User: The target is FhuC, the iron(3+)-hydroxamate import ATP-binding protein of Enterobacterales: MSAWPAAERARSIAFLAQNDLPDLRLSVEDYVALGRLPHGERSATGKRIVDEAIGETGLAPLRHRPLGRLSGGQRQRAALARALAQSPDLLLLDEPTNHLDPPGRSALLSLVKNKDIAVIAVLHDLPVAEAFADRILVLNDSRQVACGTPEAVLQTPVILPVFGMNSFKVAHPVSGKTLRIFDVPHCA

The starting design is a 93-residue minibinder: MSDNFDPEAPVPLPPDLTDEQVIAALLEAAVERGATTPKDMLLAVAQGLARRGLLSDEMMRRAARAVSAWFSGRVEIRRGDDGRPTFRPRRRR

Backbone model:
Amino acid sequence: MSAWPAAERARSIAFLAQNDLPDLRLSVEDYVALGRLPHGERSATGKRIVDEAIGETGLAPLRHRPLGRLSGGQRQRAALARALAQSPDLLLLDEPTNHLDPPGRSALLSLVKNKDIAVIAVLHDLPVAEAFADRILVLNDSRQVACGTPEAVLQTPVILPVFGMNSFKVAHPVSGKTLRIFDVPHCA
Amino acid sequence: MSDNFDPEAPVPLPPDLTDEQVIAALLEAAVERGATTPKDMLLAVAQGLARRGLLSDEMMRRAARAVSAWFSGRVEIRRGDDGRPTFRPRRRR
């Protein structure tokens, strides 16, 4: 039996679940504050952490708005803010970009990457996975096909059988920067 | 040993384990190999599931719940009469 030097509160892992069904009458602030429940509240510290999470997710203007009055993307940001307010050691993201347009996806993932928190994310968008992940596990039918860095894994022999796409590197015509392009093969 | 922990190292398991028993065995092995953080534990369990063709979205959530419960002290891993590992609620002091 291992010793527990940290508090027994459930601080280990926070989920951002795809099918979360919150009470839509809660304000953003009250909903995000639910992330503090495992910590047994010091009011000032908990409030600061909630305020920071709301600010970081771009929800400060919406702080008092009920969740039912938010867009799907705003609600997703509120769910992320609640998870961050838990102060987790590990954040598990289940398709966190699913309801977001491309700018929203980029902003959410940049926020998470900058938090210096260990993250495991389920993603189905290869360019997003390349930009976001330090390491990628590729699955087919629940079985590992490849695991490693984006460079090692996002190669045609790996991704064509799984995703139906080729992977190419090209030079940006102006900057010369190497870009990875994912393309559906055209056959005759 | 957590600094040198390799979540990708293969873990041999007996045949005919249930999904819950596979998760328990993989977590037990990760801890024995020196995993000390929830990340290393979950990565090790996820890798073991993926190698066995078991890592669906639902299994990932189950693994994460099990790691969280174990790490927080809500459950322990015990071997039953058949020697197979299972999660059981931990009695508090």

Where does it sit?

Advisor: Binder helices 2 and 3 cover hydrophobic target strands bearing Ile13, Phe15, Leu90 and Ile120. The end of helix 2 and the following loop form backbone hydrogen bonds with target Ser142 to Gln144. All structures and binding outcomes here are computed, not measured.

User: What comes of alanine in place of both Arg51 in helix 2 and Trp70 in helix 3, with aspartate in place of Gly80 in strand 1?

Advisor: Predicted binding is weaker, so the start remains the incumbent. Binder Arg51 has a backbone hydrogen bond to target Arg143, while Trp70 and Gly80 make no lasting contact. The variant cannot be placed reliably, and no single substitution can be blamed.

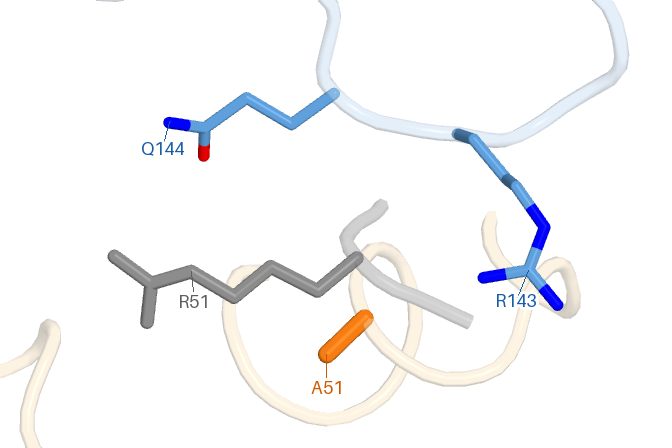
Alanine in place of Arg51 near target Arg143 and Gln144, with the old side chain gray, the new one orange and target residues blue. Only one of the repeated predictions is pictured each time, with dashes for its possible hydrogen bonds; only those that persist from model to model count as bonds in the text.

User: And histidine in place of Gln47, in helix 2?

Advisor: This is predicted to strengthen binding, and the variant becomes the incumbent. The glutamine only grazes target Leu137, Gln144 and Cys147. Histidine rests against Leu137 and Cys147 and hydrogen-bonds to Gln144, probably because its ring offers both a flat packing face and polar nitrogens to this mixed patch.

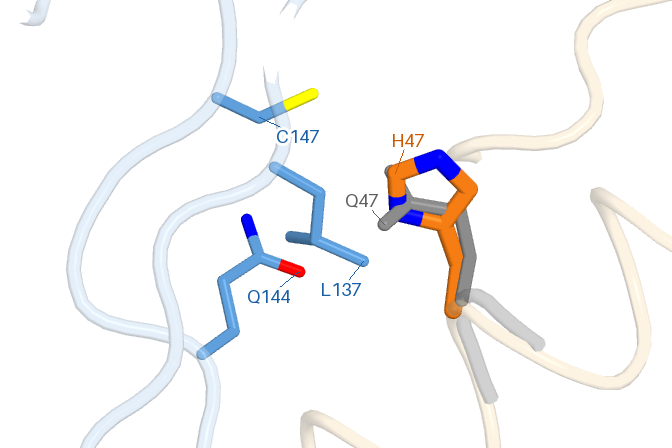
Histidine in place of Gln47, with target Leu137, Gln144 and Cys147.

User: What about histidine in place of Asp57 and leucine in place of Phe71, both in helix 3?

Advisor: Predicted binding is much stronger, and both are carried forward. Binder Asp57 puts a negative charge beside target Glu95, whereas histidine nestles against Glu95 and Val122. Leucine gives up the contacts of Phe71 with target Arg9 and Ser12. Relief of repulsion is a plausible cause, though this round does not separate the substitutions.

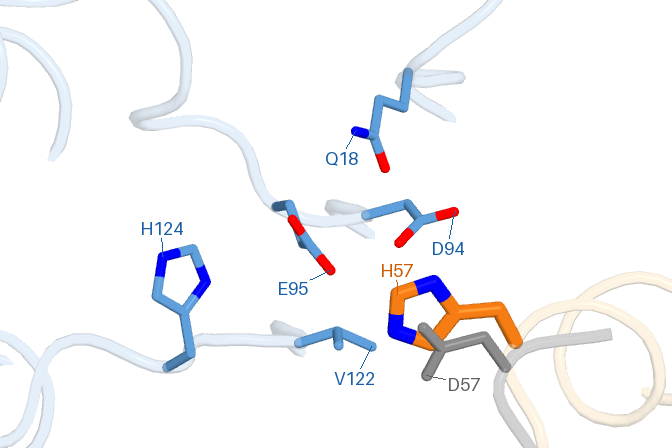
Histidine in place of Asp57, with target Asp94, Glu95 and Val122.

User: Suppose tyrosine goes in place of loop residue Glu8, glycine in place of Leu42 in helix 2, and methionine in place of Arg61 in helix 3?

Advisor: The combination is predicted to weaken binding greatly and is dropped. In the incumbent, Glu8 and Arg61 form salt bridges with target Arg135 and Asp94, and Leu42 lies against target Leu90 and Ile120. No dependable complex emerges for the variant. Glycine removes a hydrophobic side chain and may loosen the helix, but its share is unknown.

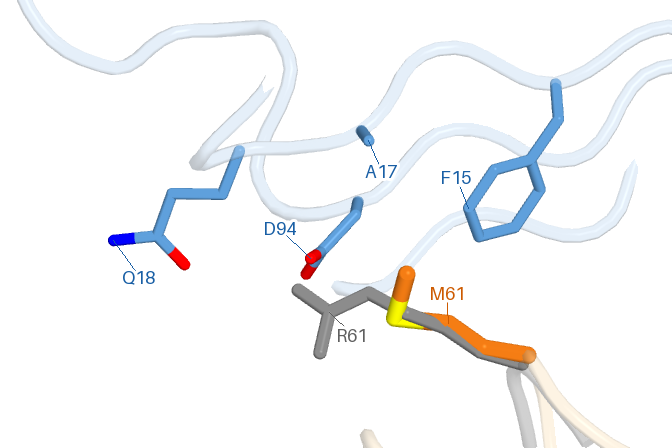
Methionine in place of Arg61, with target Phe15 and Asp94.

User: How about valine in place of Leu43 and leucine in place of His47 in helix 2, plus phenylalanine in place of Ala64 in helix 3?

Advisor: The incumbent stays, as predicted binding is weaker. Valine still meets target Ile120, while leucine keeps target Leu137 but loses Cys147 and the hydrogen bond to Gln144. Phenylalanine reaches target Ile13, Ala14, Phe15 and Leu92, well beyond alanine's light touch, yet binder Val67 loses contact with Ile13. Added packing in one place may cost packing nearby.

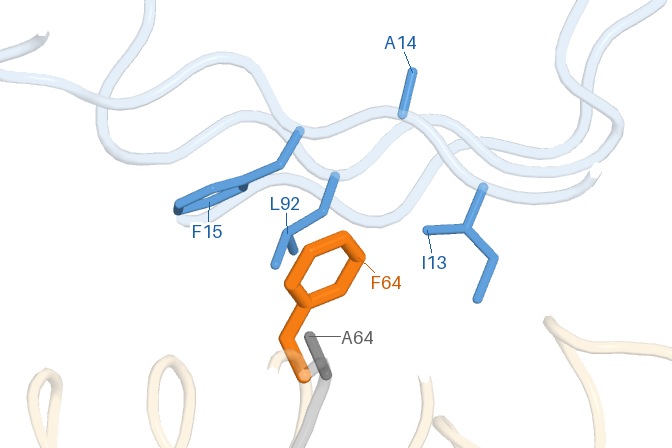
Phenylalanine in place of Ala64, with target Ile13, Ala14, Phe15 and Leu92.

User: What of isoleucine in place of Leu43, arginine in place of Leu55 in the connecting loop, and tyrosine in place of Ser68 in helix 3?

Advisor: Predicted binding is far weaker, and none is kept. The original residues touch target Ile120, Leu139 and Ile13, respectively, but the variant's position is uncertain. A charged arginine may suit the greasy Leu139 poorly, although the other substitutions could contribute.

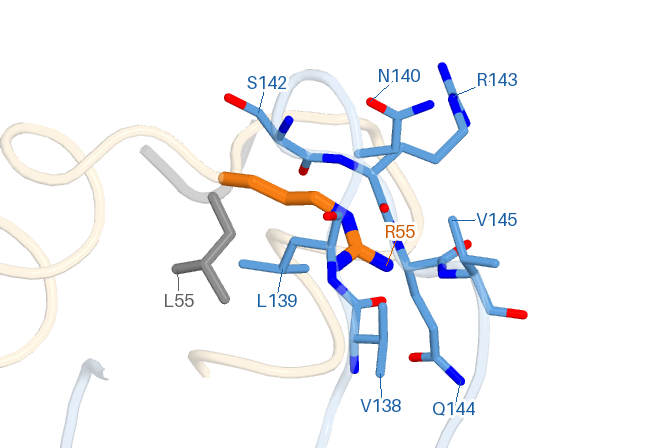
Arginine in place of Leu55, overlaid on the earlier design's pose, with target Leu139 and Ser142.

User: And phenylalanine in place of Leu55, with glutamate in place of Arg88 in strand 2?

Advisor: This pair is predicted to weaken binding sharply and is set aside. Phenylalanine preserves leucine's contact with target Leu139 and its backbone pairing with Ser142, and neither residue at binder position 88 steadily engages the target. However, binder Leu54 loses its backbone bond to Ser142, and Pro38 loses target Ile13 and Leu90. The larger ring may shift the whole binder.

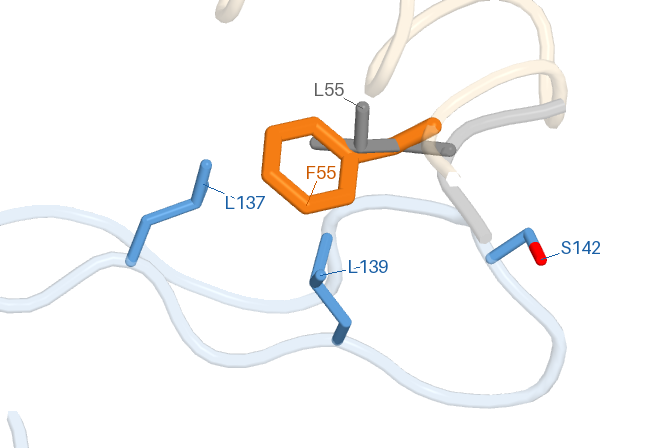
Phenylalanine in place of Leu55, with target Leu137, Leu139 and Ser142.

User: What happens with aspartate in place of Glu8 and leucine in place of Met60, in helix 3?

Advisor: Predicted binding is essentially unchanged, so the incumbent stands. The shorter aspartate loses the salt bridge to target Arg135 and only brushes Cys147. Leucine settles against target Leu92, which methionine hardly reaches, and binder Pro38 and Arg65 pick up target Arg11 and Phe15. Gains and losses may cancel, or each may be small.

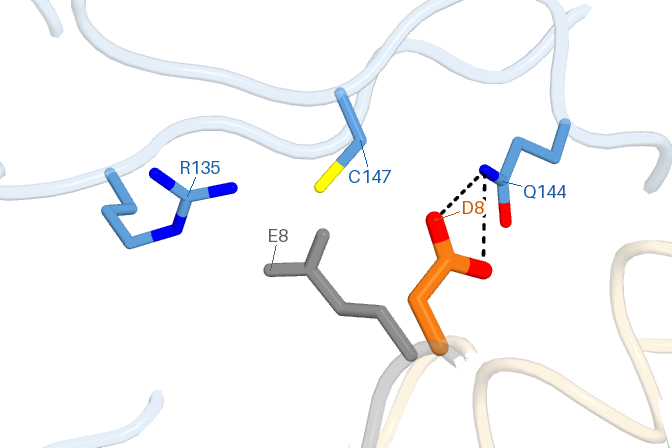
Aspartate in place of Glu8, with target Arg135, Gln144 and Cys147.

User: What about glutamine in place of Ala50 in helix 2, alanine in place of Leu55 and leucine in place of Arg61?

Advisor: They are rejected, with much weaker predicted binding. Binder Ala50 sits against target Gln144 and pairs with its backbone, Leu55 covers target Leu139, and Arg61 bridges to target Asp94. With no trustworthy arrangement for the variant, crowding at position 50 and a gap at 55 are only possibilities.

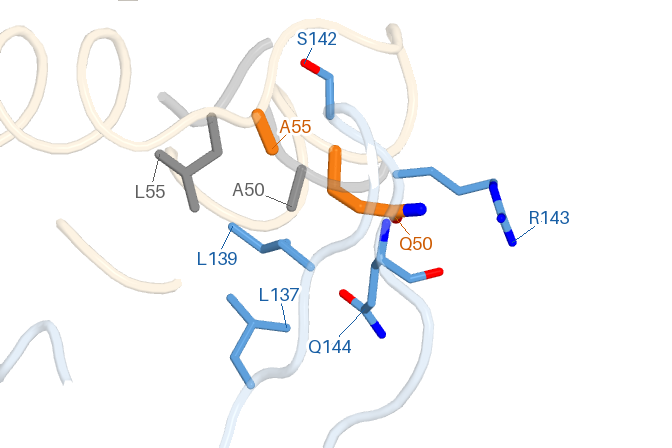
Glutamine in place of Ala50 and alanine in place of Leu55, with target Leu139, Ser142 and Gln144.

User: And leucine in place of Ala50, with tyrosine in place of Gly53 in the connecting loop?

Advisor: Predicted binding is again far weaker, and neither is retained. Both original residues are tiny, with Ala50 against target Gln144 and Gly53 skimming target Asp141 to Arg143. The variant has no well-defined placement, perhaps because added bulk keeps the backbones apart.

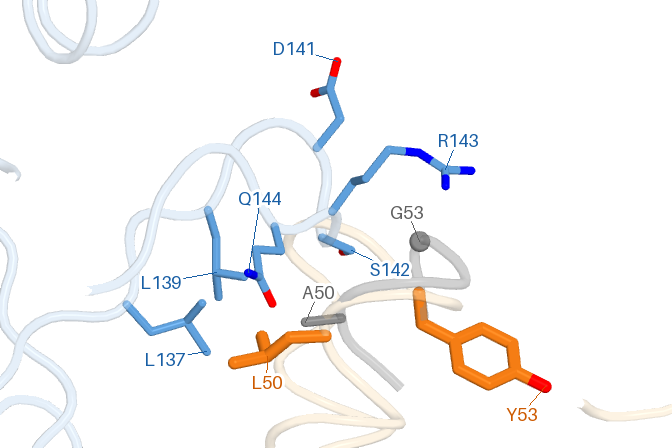
Leucine in place of Ala50 and tyrosine in place of Gly53, overlaid on the earlier design's pose, with target Asp141 to Gln144.

User: How does tyrosine in place of Leu55 fare alongside tryptophan in place of Ser68?

Advisor: Together they are predicted to weaken binding severely, leaving the incumbent in place. Large aromatics replace the residues touching target Leu139 and Ile13. Either might overfill its space, but the modelled complex is too uncertain to tell.

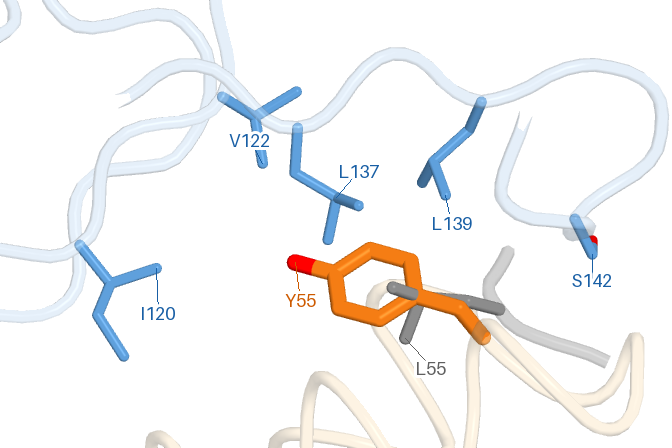
Tyrosine in place of Leu55, with target Val122, Leu137 and Leu139.

User: What about asparagine in place of Leu55, alone?

Advisor: That alone makes predicted binding much weaker, and it is discarded. Leucine lies against target Leu139 while its backbone bonds to Ser142; with asparagine, the binder finds no reliable seat. Asparagine is similar in size but polar, which suggests that this position needs hydrophobic character.

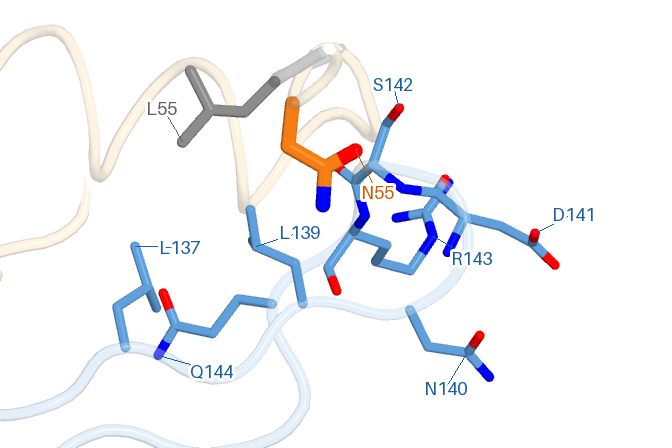
Asparagine in place of Leu55, overlaid on the earlier design's pose, with target Leu139 and Ser142.

User: And glutamate in place of both Leu42 and Ala64?

Advisor: Far weaker predicted binding rules this pair out. Binder Leu42 contacts target Leu90 and Ile120, and Ala64 lightly meets target Ile13 and Leu92. The variant's contacts are unresolved, but burying carboxylates among these hydrophobic side chains would probably be costly.

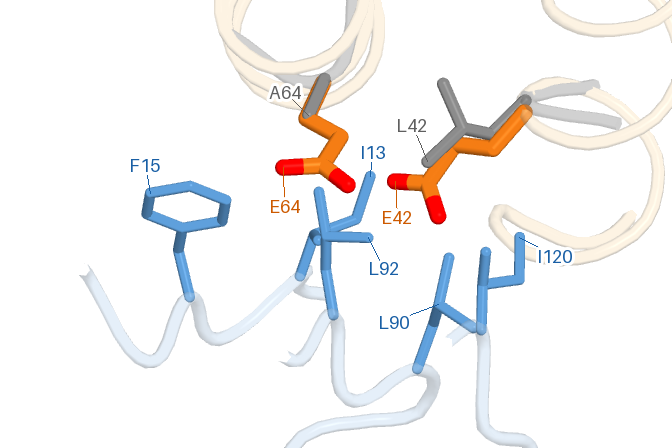
Glutamate in place of Leu42 and Ala64, overlaid on the earlier design's pose, with target Ile13, Leu90, Leu92 and Ile120.

User: What comes of isoleucine in place of Ala46 in helix 2, leucine in place of Met60 and glutamine in place of Ser68?

Advisor: Predicted binding is stronger, and all three enter the incumbent. Isoleucine reaches target Ile120, where alanine has no consistent contact, and leucine again meets target Leu92. Glutamine trades serine's packing against target Ile13 for a hydrogen bond to that residue's backbone and contact with Ser12. Each looks useful, but this round isolates none.

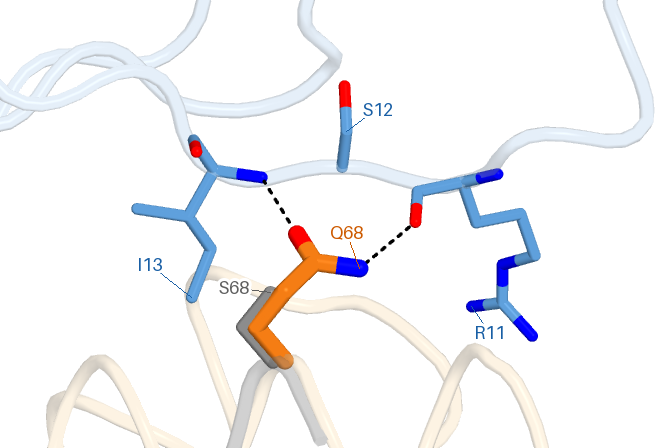
Glutamine in place of Ser68, with target Arg11, Ser12 and Ile13.

User: What does leucine in place of Arg61 do by itself?

Advisor: Predicted binding stays about level, and arginine is retained. Leucine loses the salt bridge to target Asp94 and the contact with Phe15, and binder Leu60 parts from target Leu92. Meanwhile binder His57 moves its contact from Glu95 to Asp94, and Arg65 meets Phe15, possibly compensating. This suggests that the earlier losses involving position 61 owe more to the accompanying substitutions.

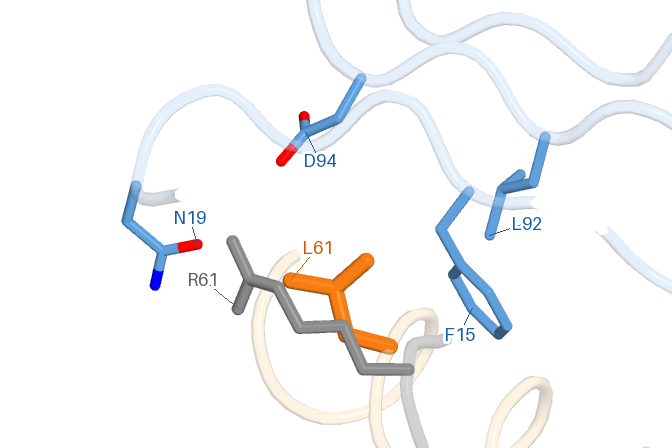
Leucine in place of Arg61, with target Phe15, Leu92 and Asp94.

User: And leucine in place of Gly53?

Advisor: It is predicted to weaken binding greatly, so glycine stays. Leucine makes fuller contact with target Arg143, and binder Leu55 gains a backbone hydrogen bond to Ser142. But binder Ala50 loses its packing and backbone pairing with target Gln144, and Arg51 loses its bond to Arg143. Glycine probably permits a tight turn or close approach that large side chains disturb.

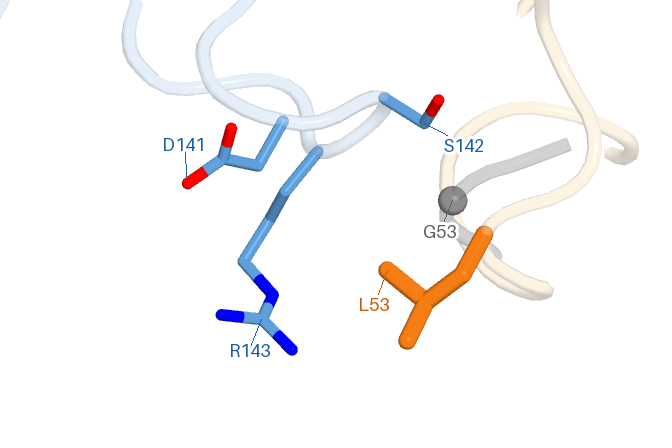
Leucine in place of Gly53, with target Asp141, Ser142 and Arg143.

User: Which design ranks best overall?

Advisor: The incumbent with Ile46, His47, His57, Leu60, Gln68 and Leu71, whose interface is confidently modelled and whose predicted binding is much stronger than the start's: MSDNFDPEAPVPLPPDLTDEQVIAALLEAAVERGATTPKDMLLAVIHGLARRGLLSHEMLRRAARAVQAWLSGRVEIRRGDDGRPTFRPRRRR

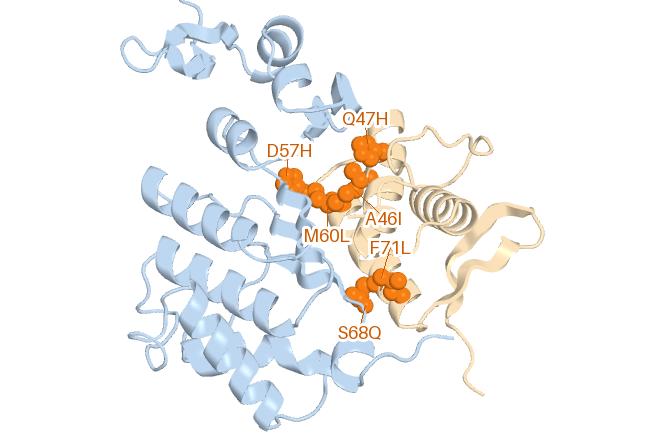
The final complex, with the target pale blue, the binder pale orange and side chains that differ from the start as orange spheres.

User: What does this target want from a binder?

Advisor: The predictions favor aliphatic side chains over its hydrophobic strands: binder Pro38 and Leu42 at target Leu90, Leu42, Leu43 and Ile46 at Ile120, Leu60 at Leu92, Ala64 at Phe15 and Val67 at Ile13. Around that core they favor polar residues that can also pack, with binder His47 against target Leu137 and Cys147, His57 hydrogen-bonding to Asp94 and Glu95, and Gln68 bonding to the Ile13 backbone. Of these, only His47 is supported by a lone substitution. The binder's Arg61 salt bridge appears dispensable.

They also favor keeping binder Ala50, Gly53 and Leu55, in the stretch whose backbone pairs with target Ser142 and Gln144. The clearest things to avoid are bulk at binder position 53 and polarity at 55. Combined substitutions also argue, less directly, against acids at 42, 57 and 64, glycine at 42, larger residues at 50, and aromatics at 55, 64 and 68.